Designing a minibinder against phage antitermination protein Q

The target is phage antitermination protein Q from Microbulbifer: MSEIAIRDLLWEWSRAYPERAGDSVSWPRMSAFSREMVSGNRESPEPINEQRAEMTDAAVLAYLNVVRKRRDQKKAQLEGMIFWLRYYYQWEMPDVCRKAGQSKSWVINMCRVIEGTIEAFVLAQNAA

The starting binder is: SDIFKEMRKAVKEIVKAAKEAGFSPAAVKDLENRLYDAVFYLEILEKFTEEDKQKMLSGGSSNQ

Here is the predicted structure of the unmutated complex.
């Protein structure tokens, strides 16, 4: 069976776990209420596979735990910022670069690290 | 800022209390990881201006 690209998994994940009610800090542990409130996204050519989105969410959580523990905390905060802006909030690259204060090439390389790391966690979950 | 250091101190106290209450080591570790992840996220979120937050709320035409 063909594997789904990590960018497509993260896109599905972001649609499955919308911004929580209010603007409080919320974990990616999505409630059923949050999912019901955004169930109507008809522009995606592929419907949300809930089990797959839950697996992606677990990989994202594992990834973020790794990022938090990196030795270079200033760089780790930039990595985390880029992850959220690019893959959850879906900001365009120029806006991500501006907010991170980094060049496009630097941000692109960081995105490769982010995607590769999350993909490794996804693959580890599927290796049964 | 000093607030995030205080939050991390609070996480340590919560974890200590959970251990003293007799929760399993696995449950305590999971709690600890989630609390530190929350502080890390808040530290990132603090860097966003009201303009940035408006962009987040718009849910707009971000790169797909």
């Amino acid at each position: 069976m063909s594997e789904i690209a990590i960018r497509d998994l993260l896109w599905e994940w972001s649609r499955a776990y919308p911004e929580r009610a209010g603007d409080s800090v919320s974990w990616p542990r999505m409630s059923a209420f949050s999912r019901e409130m955004v169930s109507g996204n008809r522009e995606s050519p592929e419907p949300i596979n809930e089990q797959r989105a839950e697996m992606t969410d677990a990989a994202v959580l594992a990834y973020l735990n790794v990022v938090r523990k990196r030795r270079d905390q200033k760089k780790a905060q930039l990595e985390g910022m880029i992850f959220w802006l690019r893959y959850y909030y879906q900001w365009e690259m120029p806006d991500v670069c501006r907010k991170a204060g980094q060049s496009k090439s630097w941000v692109i390389n960081m995105c490769r690290v982010i995607e590769g790391t999350i993909e490794a966690f996804v693959l580890a979950q599927n290796a049964a | 800022s000093d607030i995030f250091k205080e939050m991390r101190k609070a996480v340590k106290e919560i974890v200590k209390a959970a251990k003293e209450a007799g929760f399993s080591p696995a449950a305590v570790k999971d709690l600890e990881n989630r609390l530190y992840d929350a502080v890390f996220y808040l530290e990132i979120l603090e860097k966003f201006t009201e303009e940035d937050k408006q962009k987040m709320l718009s849910g707009g035409s971000s790169n797909q």

All structures and binding effects described here are computed predictions, and none has been measured.

1. Mutating the binder with Tyr41→Arg/Ile44→Ala/Gln64→Met yields a design predicted to grip the target far less firmly than the start, which remains the incumbent. On the binder's second helix, Tyr41 rests against the target's Trp84 and hydrogen-bonds to its Tyr89, while Ile44 covers target Gly80 and Met81. The mutant cannot be placed reliably. Adding charge and removing bulk at this hydrophobic patch probably matter more than changing the binder's tail, which only grazes target Gln90.

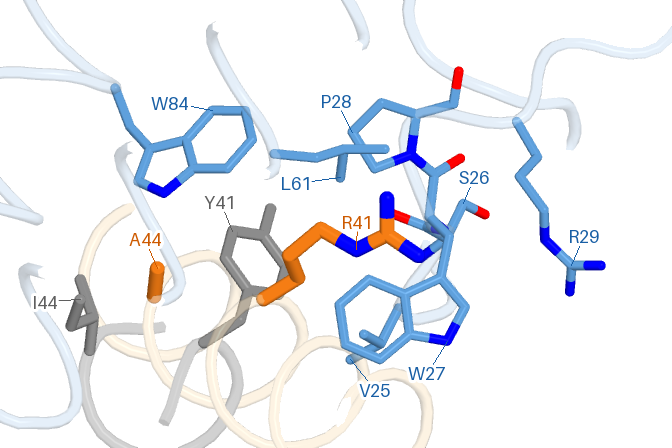
Tyr41→Arg/Ile44→Ala overlaid on the earlier pose, with old side chains in gray, new ones in orange and target residues, including Trp27, Leu61 and Trp84, in blue. Here and below, any dashes link polar atoms that lie close in one sampled model; the text counts only contacts that most of the models share.

2. Carrying Leu42→Ile/Lys55→Asn, the modelled complex appears far less stable than the incumbent. Binder Leu42 has no lasting contact, but Lys55, on the third helix, lies against the target's Trp91 and forms a salt bridge with its Asp95. Asparagine is short and neutral, which may explain why no dependable binding position emerges.

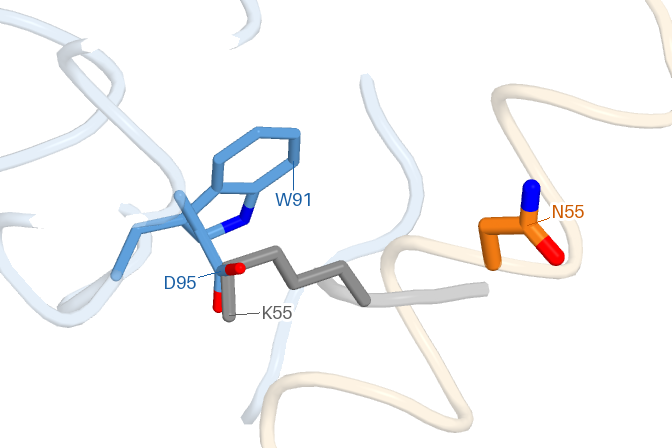
Lys55→Asn beside target Trp91 and Asp95.

3. Lys47→Leu/Lys55→Phe/Ser62→Arg is predicted to render the binder less potent at binding. Binder Lys47 hydrogen-bonds to target Gln77, and binder Ser62 only brushes target Glu92. The mutant's placement is uncertain, but leucine cannot make that side-chain hydrogen bond, nor can phenylalanine keep the salt bridge from position 55.

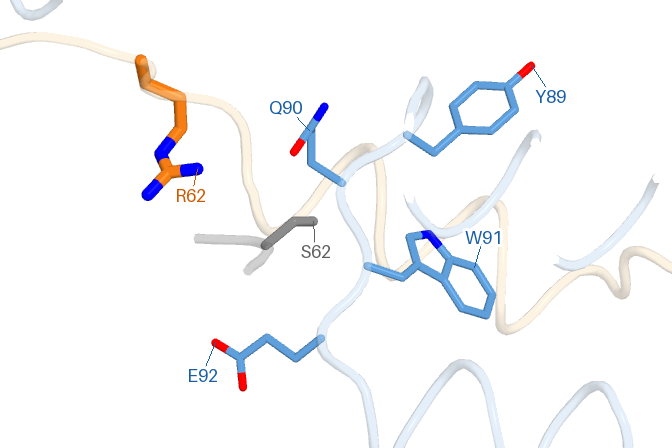
Ser62→Arg overlaid on the earlier pose, near target Gln90, Trp91 and Glu92.

4. With Ala17→Lys/Asp37→Asn, predicted affinity goes up, and this mutant becomes the incumbent. On the second helix, Asp37 forms a salt bridge with target Arg68. In a shifted pose, asparagine hydrogen-bonds to that arginine and to the backbone of target Leu61, and touches target Leu64. An amide can both donate and accept hydrogen bonds, which plausibly suits this site. Position 17 makes no steady contact either way, though its contribution cannot be separated.

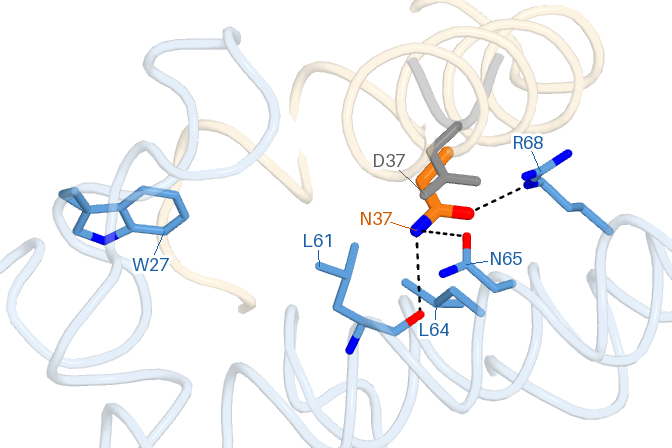
Asp37→Asn among target Leu61, Leu64, Asn65 and Arg68.

5. Following Phe40→Leu/Phe48→Val, the binder is expected to bind far less tightly. Its Phe40 nestles among target Val67, Arg68, Ala76 and Gln77, while its Phe48, in the loop after the second helix, meets target Met81, Leu85 and Lys99. The mutant has no reliable placement. Both replacements are hydrophobic but smaller, so they probably leave these sites underfilled.

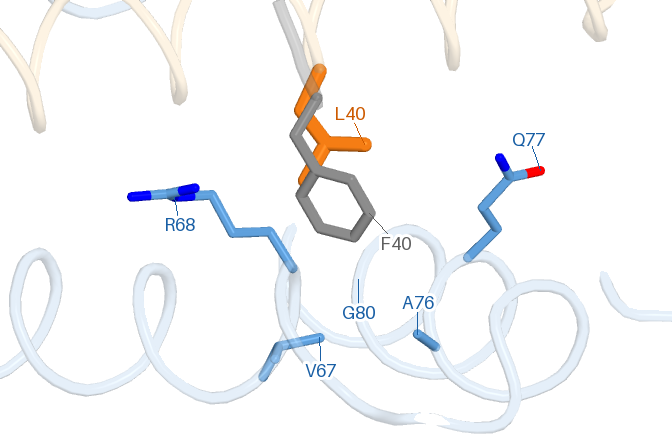
Phe40→Leu overlaid on the earlier pose, facing target Val67, Arg68, Ala76 and Gln77.

6. Phe48→Met/Ser61→Lys yields a binder predicted to grip more firmly than the incumbent, and both mutations are kept. Methionine retains the contacts with target Met81, Leu85 and Lys99, while Lys61 in the binder's tail reaches target Gln90, where serine had no steady partner. The pose shifts, bringing binder Phe40 against target Gly80 too. A more flexible fit at 48, the longer reach at 61, or both could be responsible.

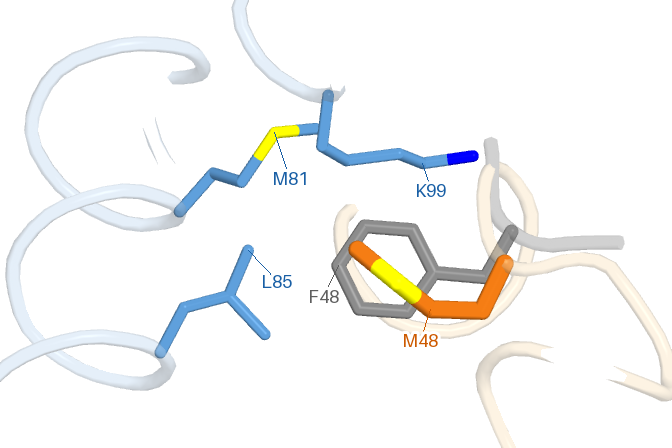
Phe48→Met beside target Met81, Leu85 and Lys99.

7. Carrying Met48→Arg/Lys61→Arg, the computed complex appears far less stable, with no trustworthy arrangement of the two chains. The tail mutation preserves the charge near target Gln90. The likelier problem is position 48, where arginine would bring a positive charge to the target's nonpolar Met81 and Leu85, right beside its positive Lys99.

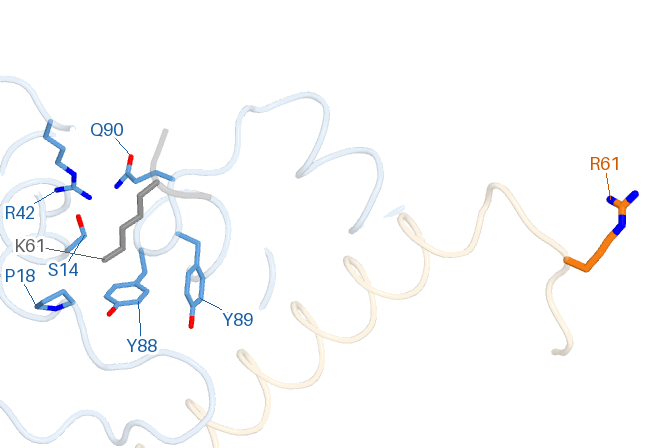
Lys61→Arg overlaid on the earlier pose, near target Tyr88, Tyr89 and Gln90.

8. Arg34→Thr/Asp52→Gly/Met56→Thr renders the design a much weaker binder in the prediction. In the incumbent, Arg34 touches target Leu61, Asp52 pairs with target Lys99, and Met56 lies against target Tyr89 and Trp91. The mutant finds no clear position. Every replacement is shorter, and glycine may also loosen the third helix.

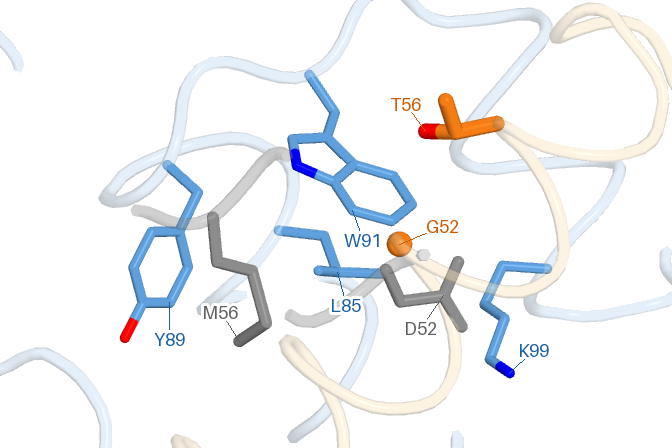
Asp52→Gly/Met56→Thr overlaid on the earlier pose, with target Leu85, Tyr89, Trp91 and Lys99.

9. For Asn37→Glu/Tyr41→Gln, predicted affinity drops sharply. Binder Asn37 hydrogen-bonds to target Asn65 and Arg68, whereas glutamate pairs with target Arg20. Glutamine at 41 keeps the contacts with target Trp84 and Tyr89, but the pose shifts and binder Phe40 leaves target Val67 and Arg68. The new salt bridge apparently does not compensate for the rearrangement.

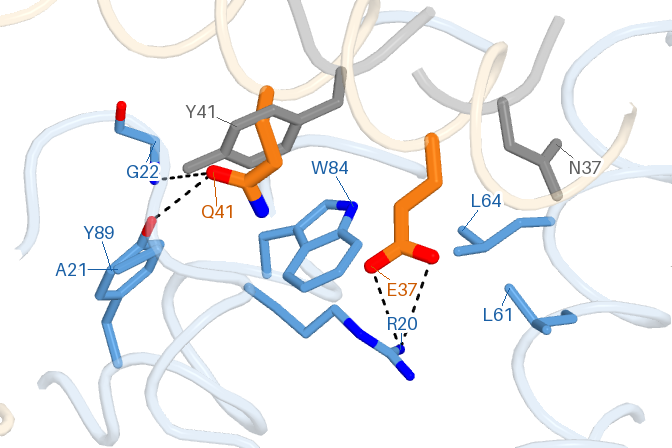
Asn37→Glu/Tyr41→Gln with target Arg20, Gly22, Trp84 and Tyr89.

10. Following Tyr36→Phe/Leu45→Met/Lys47→Gln, the binder is expected to bind more tightly, and it becomes the incumbent. All three sit on the second helix. Phe36 still leans on target Arg68, and Gln47 keeps both the contact with target Met81 and a backbone hydrogen bond to target Lys99. Met45 reaches target Tyr89, which leucine did not, and binder Glu43 now touches target Gln77. Added packing and less positive charge near the target's lysine may both help.

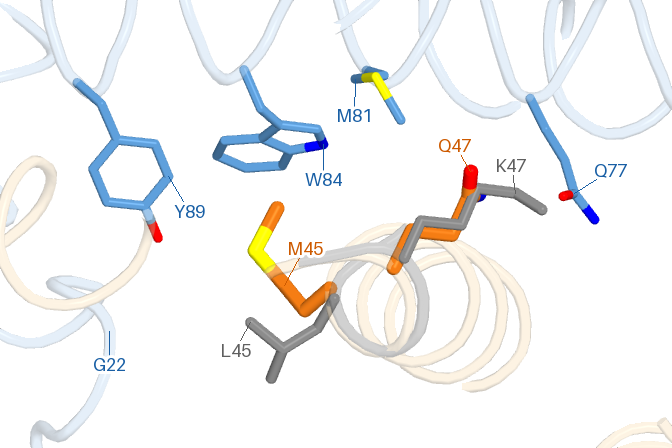
Leu45→Met/Lys47→Gln with target Gln77, Met81, Trp84 and Tyr89.

11. Arg34→Ile/Ile44→Tyr yields a binder with a far weaker predicted grip. Tyrosine keeps isoleucine's contacts with target Gly80 and Met81 and adds a hydrogen bond to target Trp84, while Ile34 only skims target Trp27 and Leu61. The binder shifts, and its Asn37 loses the bond to the target's backbone. The ring may be too bulky for the space over the glycine.

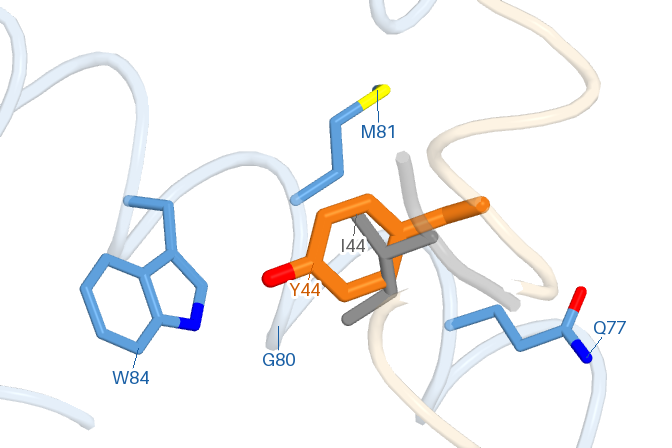
Ile44→Tyr against target Gly80, Met81 and Trp84.

12. Carrying Asn37→His/Glu43→Asn/Ile44→Asn, the modelled complex appears much less stable, and its geometry is uncertain. Histidine may not reproduce the hydrogen bonds of binder Asn37, and shortening Glu43 could break its bond to target Gln77. Asparagine at 44 would also put a polar group against the target's hydrophobic Met81.

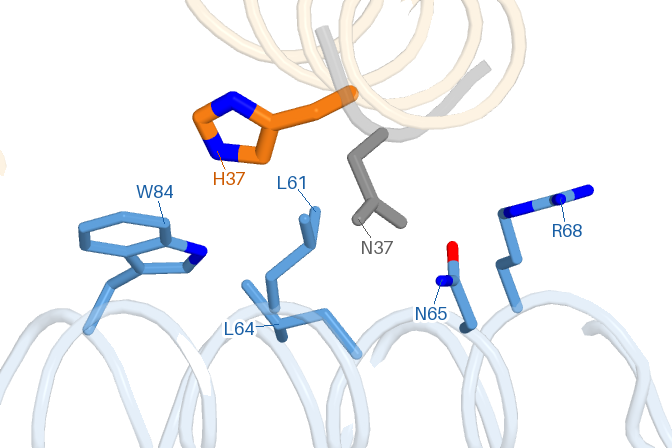
Asn37→His overlaid on the earlier pose, among target Leu61, Leu64, Asn65 and Arg68.

13. Phe40→Gln/Thr49→Trp is predicted to render the binder far less potent at binding, and no convincing placement emerges. Thr49, in the binder's loop, hardly reaches target Lys99, whereas Phe40 spans a site running from target Val67 to Gly80. Trading that ring for a polar side chain is the likelier cause, though the bulky tryptophan may contribute.

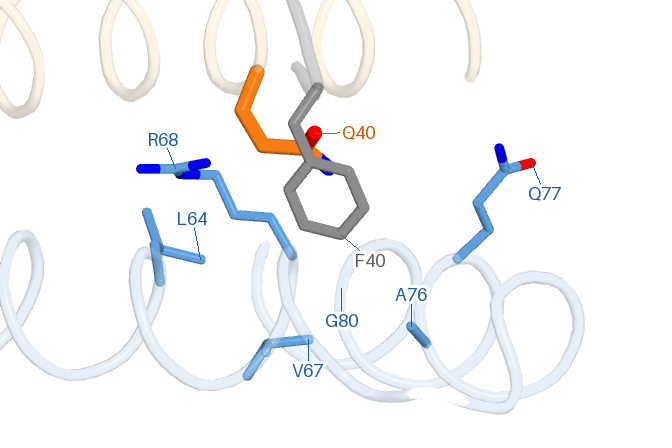
Phe40→Gln overlaid on the earlier pose, with target Val67, Arg68, Gln77 and Gly80.

14. With Asn33→Phe/Tyr41→Gln/Met48→Ile, computed affinity falls steeply. Phe33 adds a contact with target Leu61, but Gln41 loses the hydrogen bond to target Tyr89, and Ile48 exchanges target Met81 for Trp91. In the shifted pose, binder Asn37 also loses its bond to target Arg68. Isoleucine, like the earlier valine, branches close to the backbone and may lack the reach that position 48 needs.

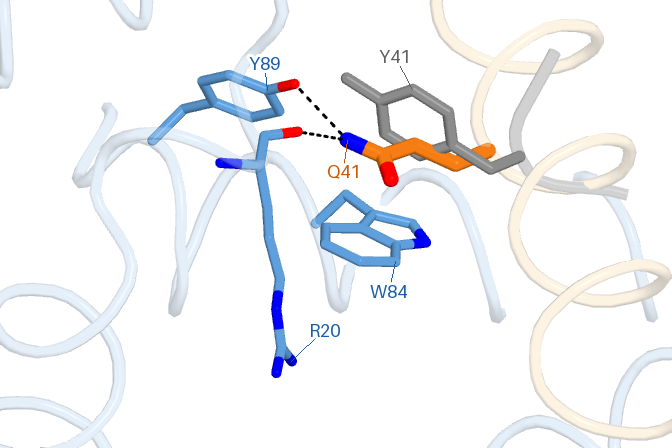
Tyr41→Gln near target Arg20, Trp84 and Tyr89.

15. Following Phe40→Leu/Glu43→Lys, the binder is expected to bind less tightly. Leucine holds on to target Arg68 but misses the target's Val67, Ala76, Gln77 and Gly80, again suggesting an underfilled site. Lysine still touches target Gln77, but without glutamate's hydrogen bond.

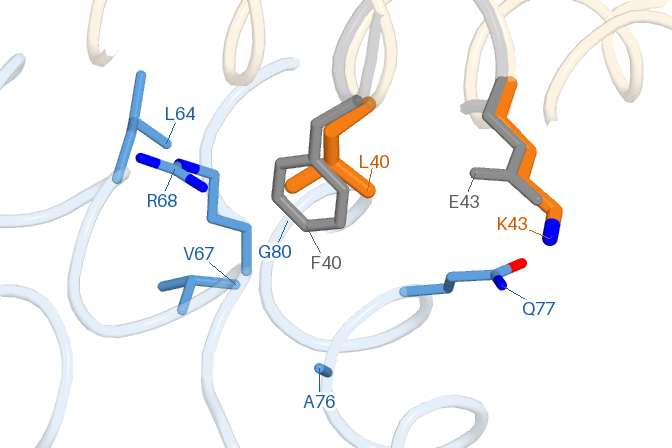
Phe40→Leu/Glu43→Lys with target Val67, Arg68, Ala76 and Gln77.

16. Asp52→Asn/Leu57→Val yields a binder predicted to grip far less firmly. On the third helix, Asp52 rests on the target's Trp91 and forms a salt bridge with its Lys99. Asparagine makes no lasting contact, and neither does either residue at 57. The pose shifts, and binder Gln47 lets go of target Met81 and Lys99. Since asparagine is about the size of aspartate, the lost charge is the probable cause.

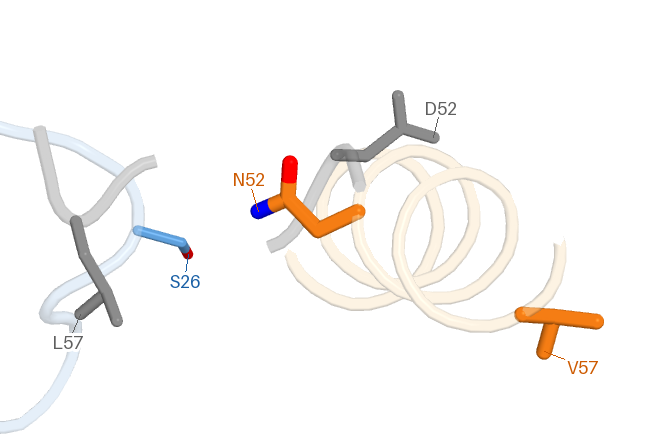
Asp52→Asn/Leu57→Val with target Ser26, the old binder overlaid on the new pose.

17. Carrying Tyr41→His/Asp52→Glu, the predicted complex appears far less stable. Both replacements keep their predecessors' interactions, so their own contacts do not explain the result. Elsewhere, a shift in pose breaks binder Asn37's bond to target Arg68 and takes binder Lys55 off target Trp91. A smaller ring and a longer acid may hold the same partners only by displacing their neighbours.

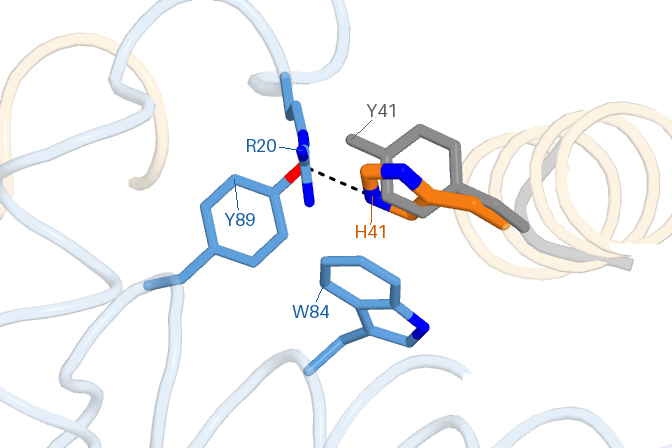
Tyr41→His near target Arg20, Trp84 and Tyr89.

18. Phe40→Met/Gly60→Ala/Lys61→Tyr renders predicted binding much weaker and leaves the binder's position unresolved. In the incumbent's tail, Gly60 grazes target Trp11 and Tyr89, and Lys61 now hydrogen-bonds to target Tyr88. The mutations could disturb that bond, and methionine at 40 lacks phenylalanine's broad, flat face.

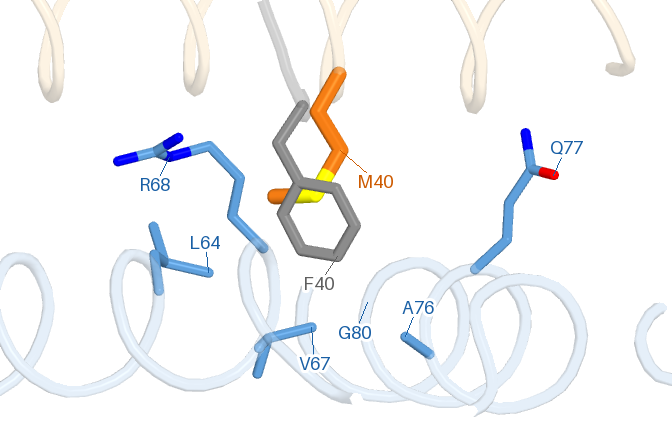
Phe40→Met among target Val67, Arg68, Ala76 and Gly80.

19. For Gln47→Phe/Lys61→Ser, predicted affinity goes down. Although the pose shifts, phenylalanine keeps the contact with target Met81 and the backbone bond to target Lys99. Serine loses the hydrogen bond to target Tyr88, which suggests that lysine's reach is useful, though the two mutations cannot be judged separately.

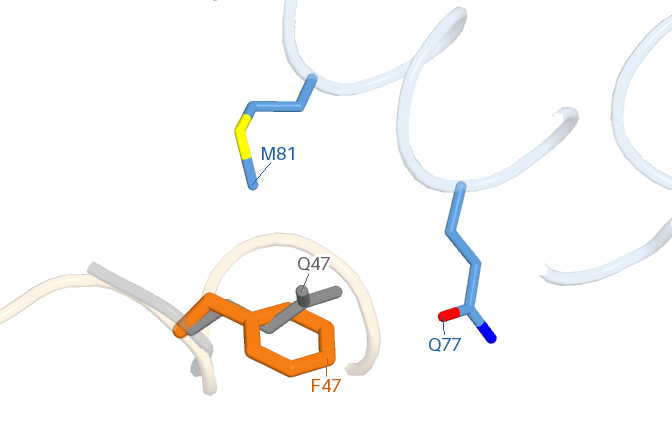
Gln47→Phe beside target Gln77 and Met81.

The best design is mutant 10, which carries Ala17→Lys/Tyr36→Phe/Asp37→Asn/Leu45→Met/Lys47→Gln/Phe48→Met/Ser61→Lys. Its interface is modelled with confidence, and it is predicted to bind far more tightly than the start.

Its sequence is: SDIFKEMRKAVKEIVKKAKEAGFSPAAVKDLENRLFNAVFYLEIMEQMTEEDKQKMLSGGKSNQ

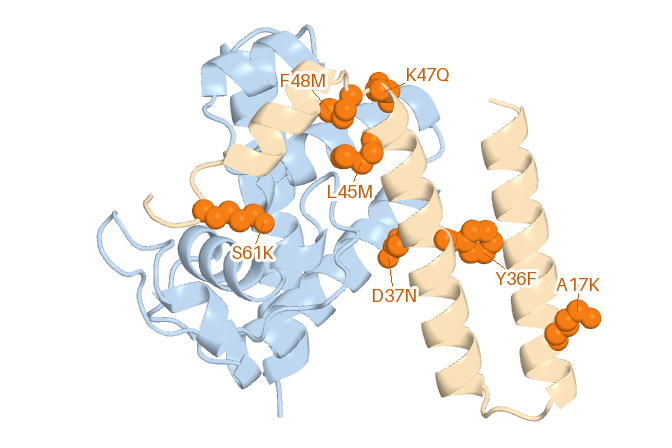
The final complex, with the target in pale blue, the binder in pale orange and side chains that differ from the start as orange spheres.

What does this target want from a binder? Every mutant combines mutations, so the preferences of single positions are inferred. The predictions favor a closely fitted hydrophobic core on the binder's second helix and the loop after it. That means phenylalanine at 40 between target Val67 and Gly80, tyrosine at 41 against target Trp84 and Tyr89, and isoleucine at 44 over target Gly80 and Met81. Flexible methionines at 45 and 48 extend this core to target Tyr89 and Leu85.

Around the core, the predictions favor a neutral amide at 37 that bonds to target Leu61, Asn65 and Arg68. They also favor aspartate at 52 for target Lys99, lysine at 55 for target Asp95, and lysine at 61 to reach target Tyr88. They argue against shrinking the core residues, making them more polar, crowding position 44 or removing the third helix's salt bridges. A new contact is a poor trade when it pulls the binder away from these established ones.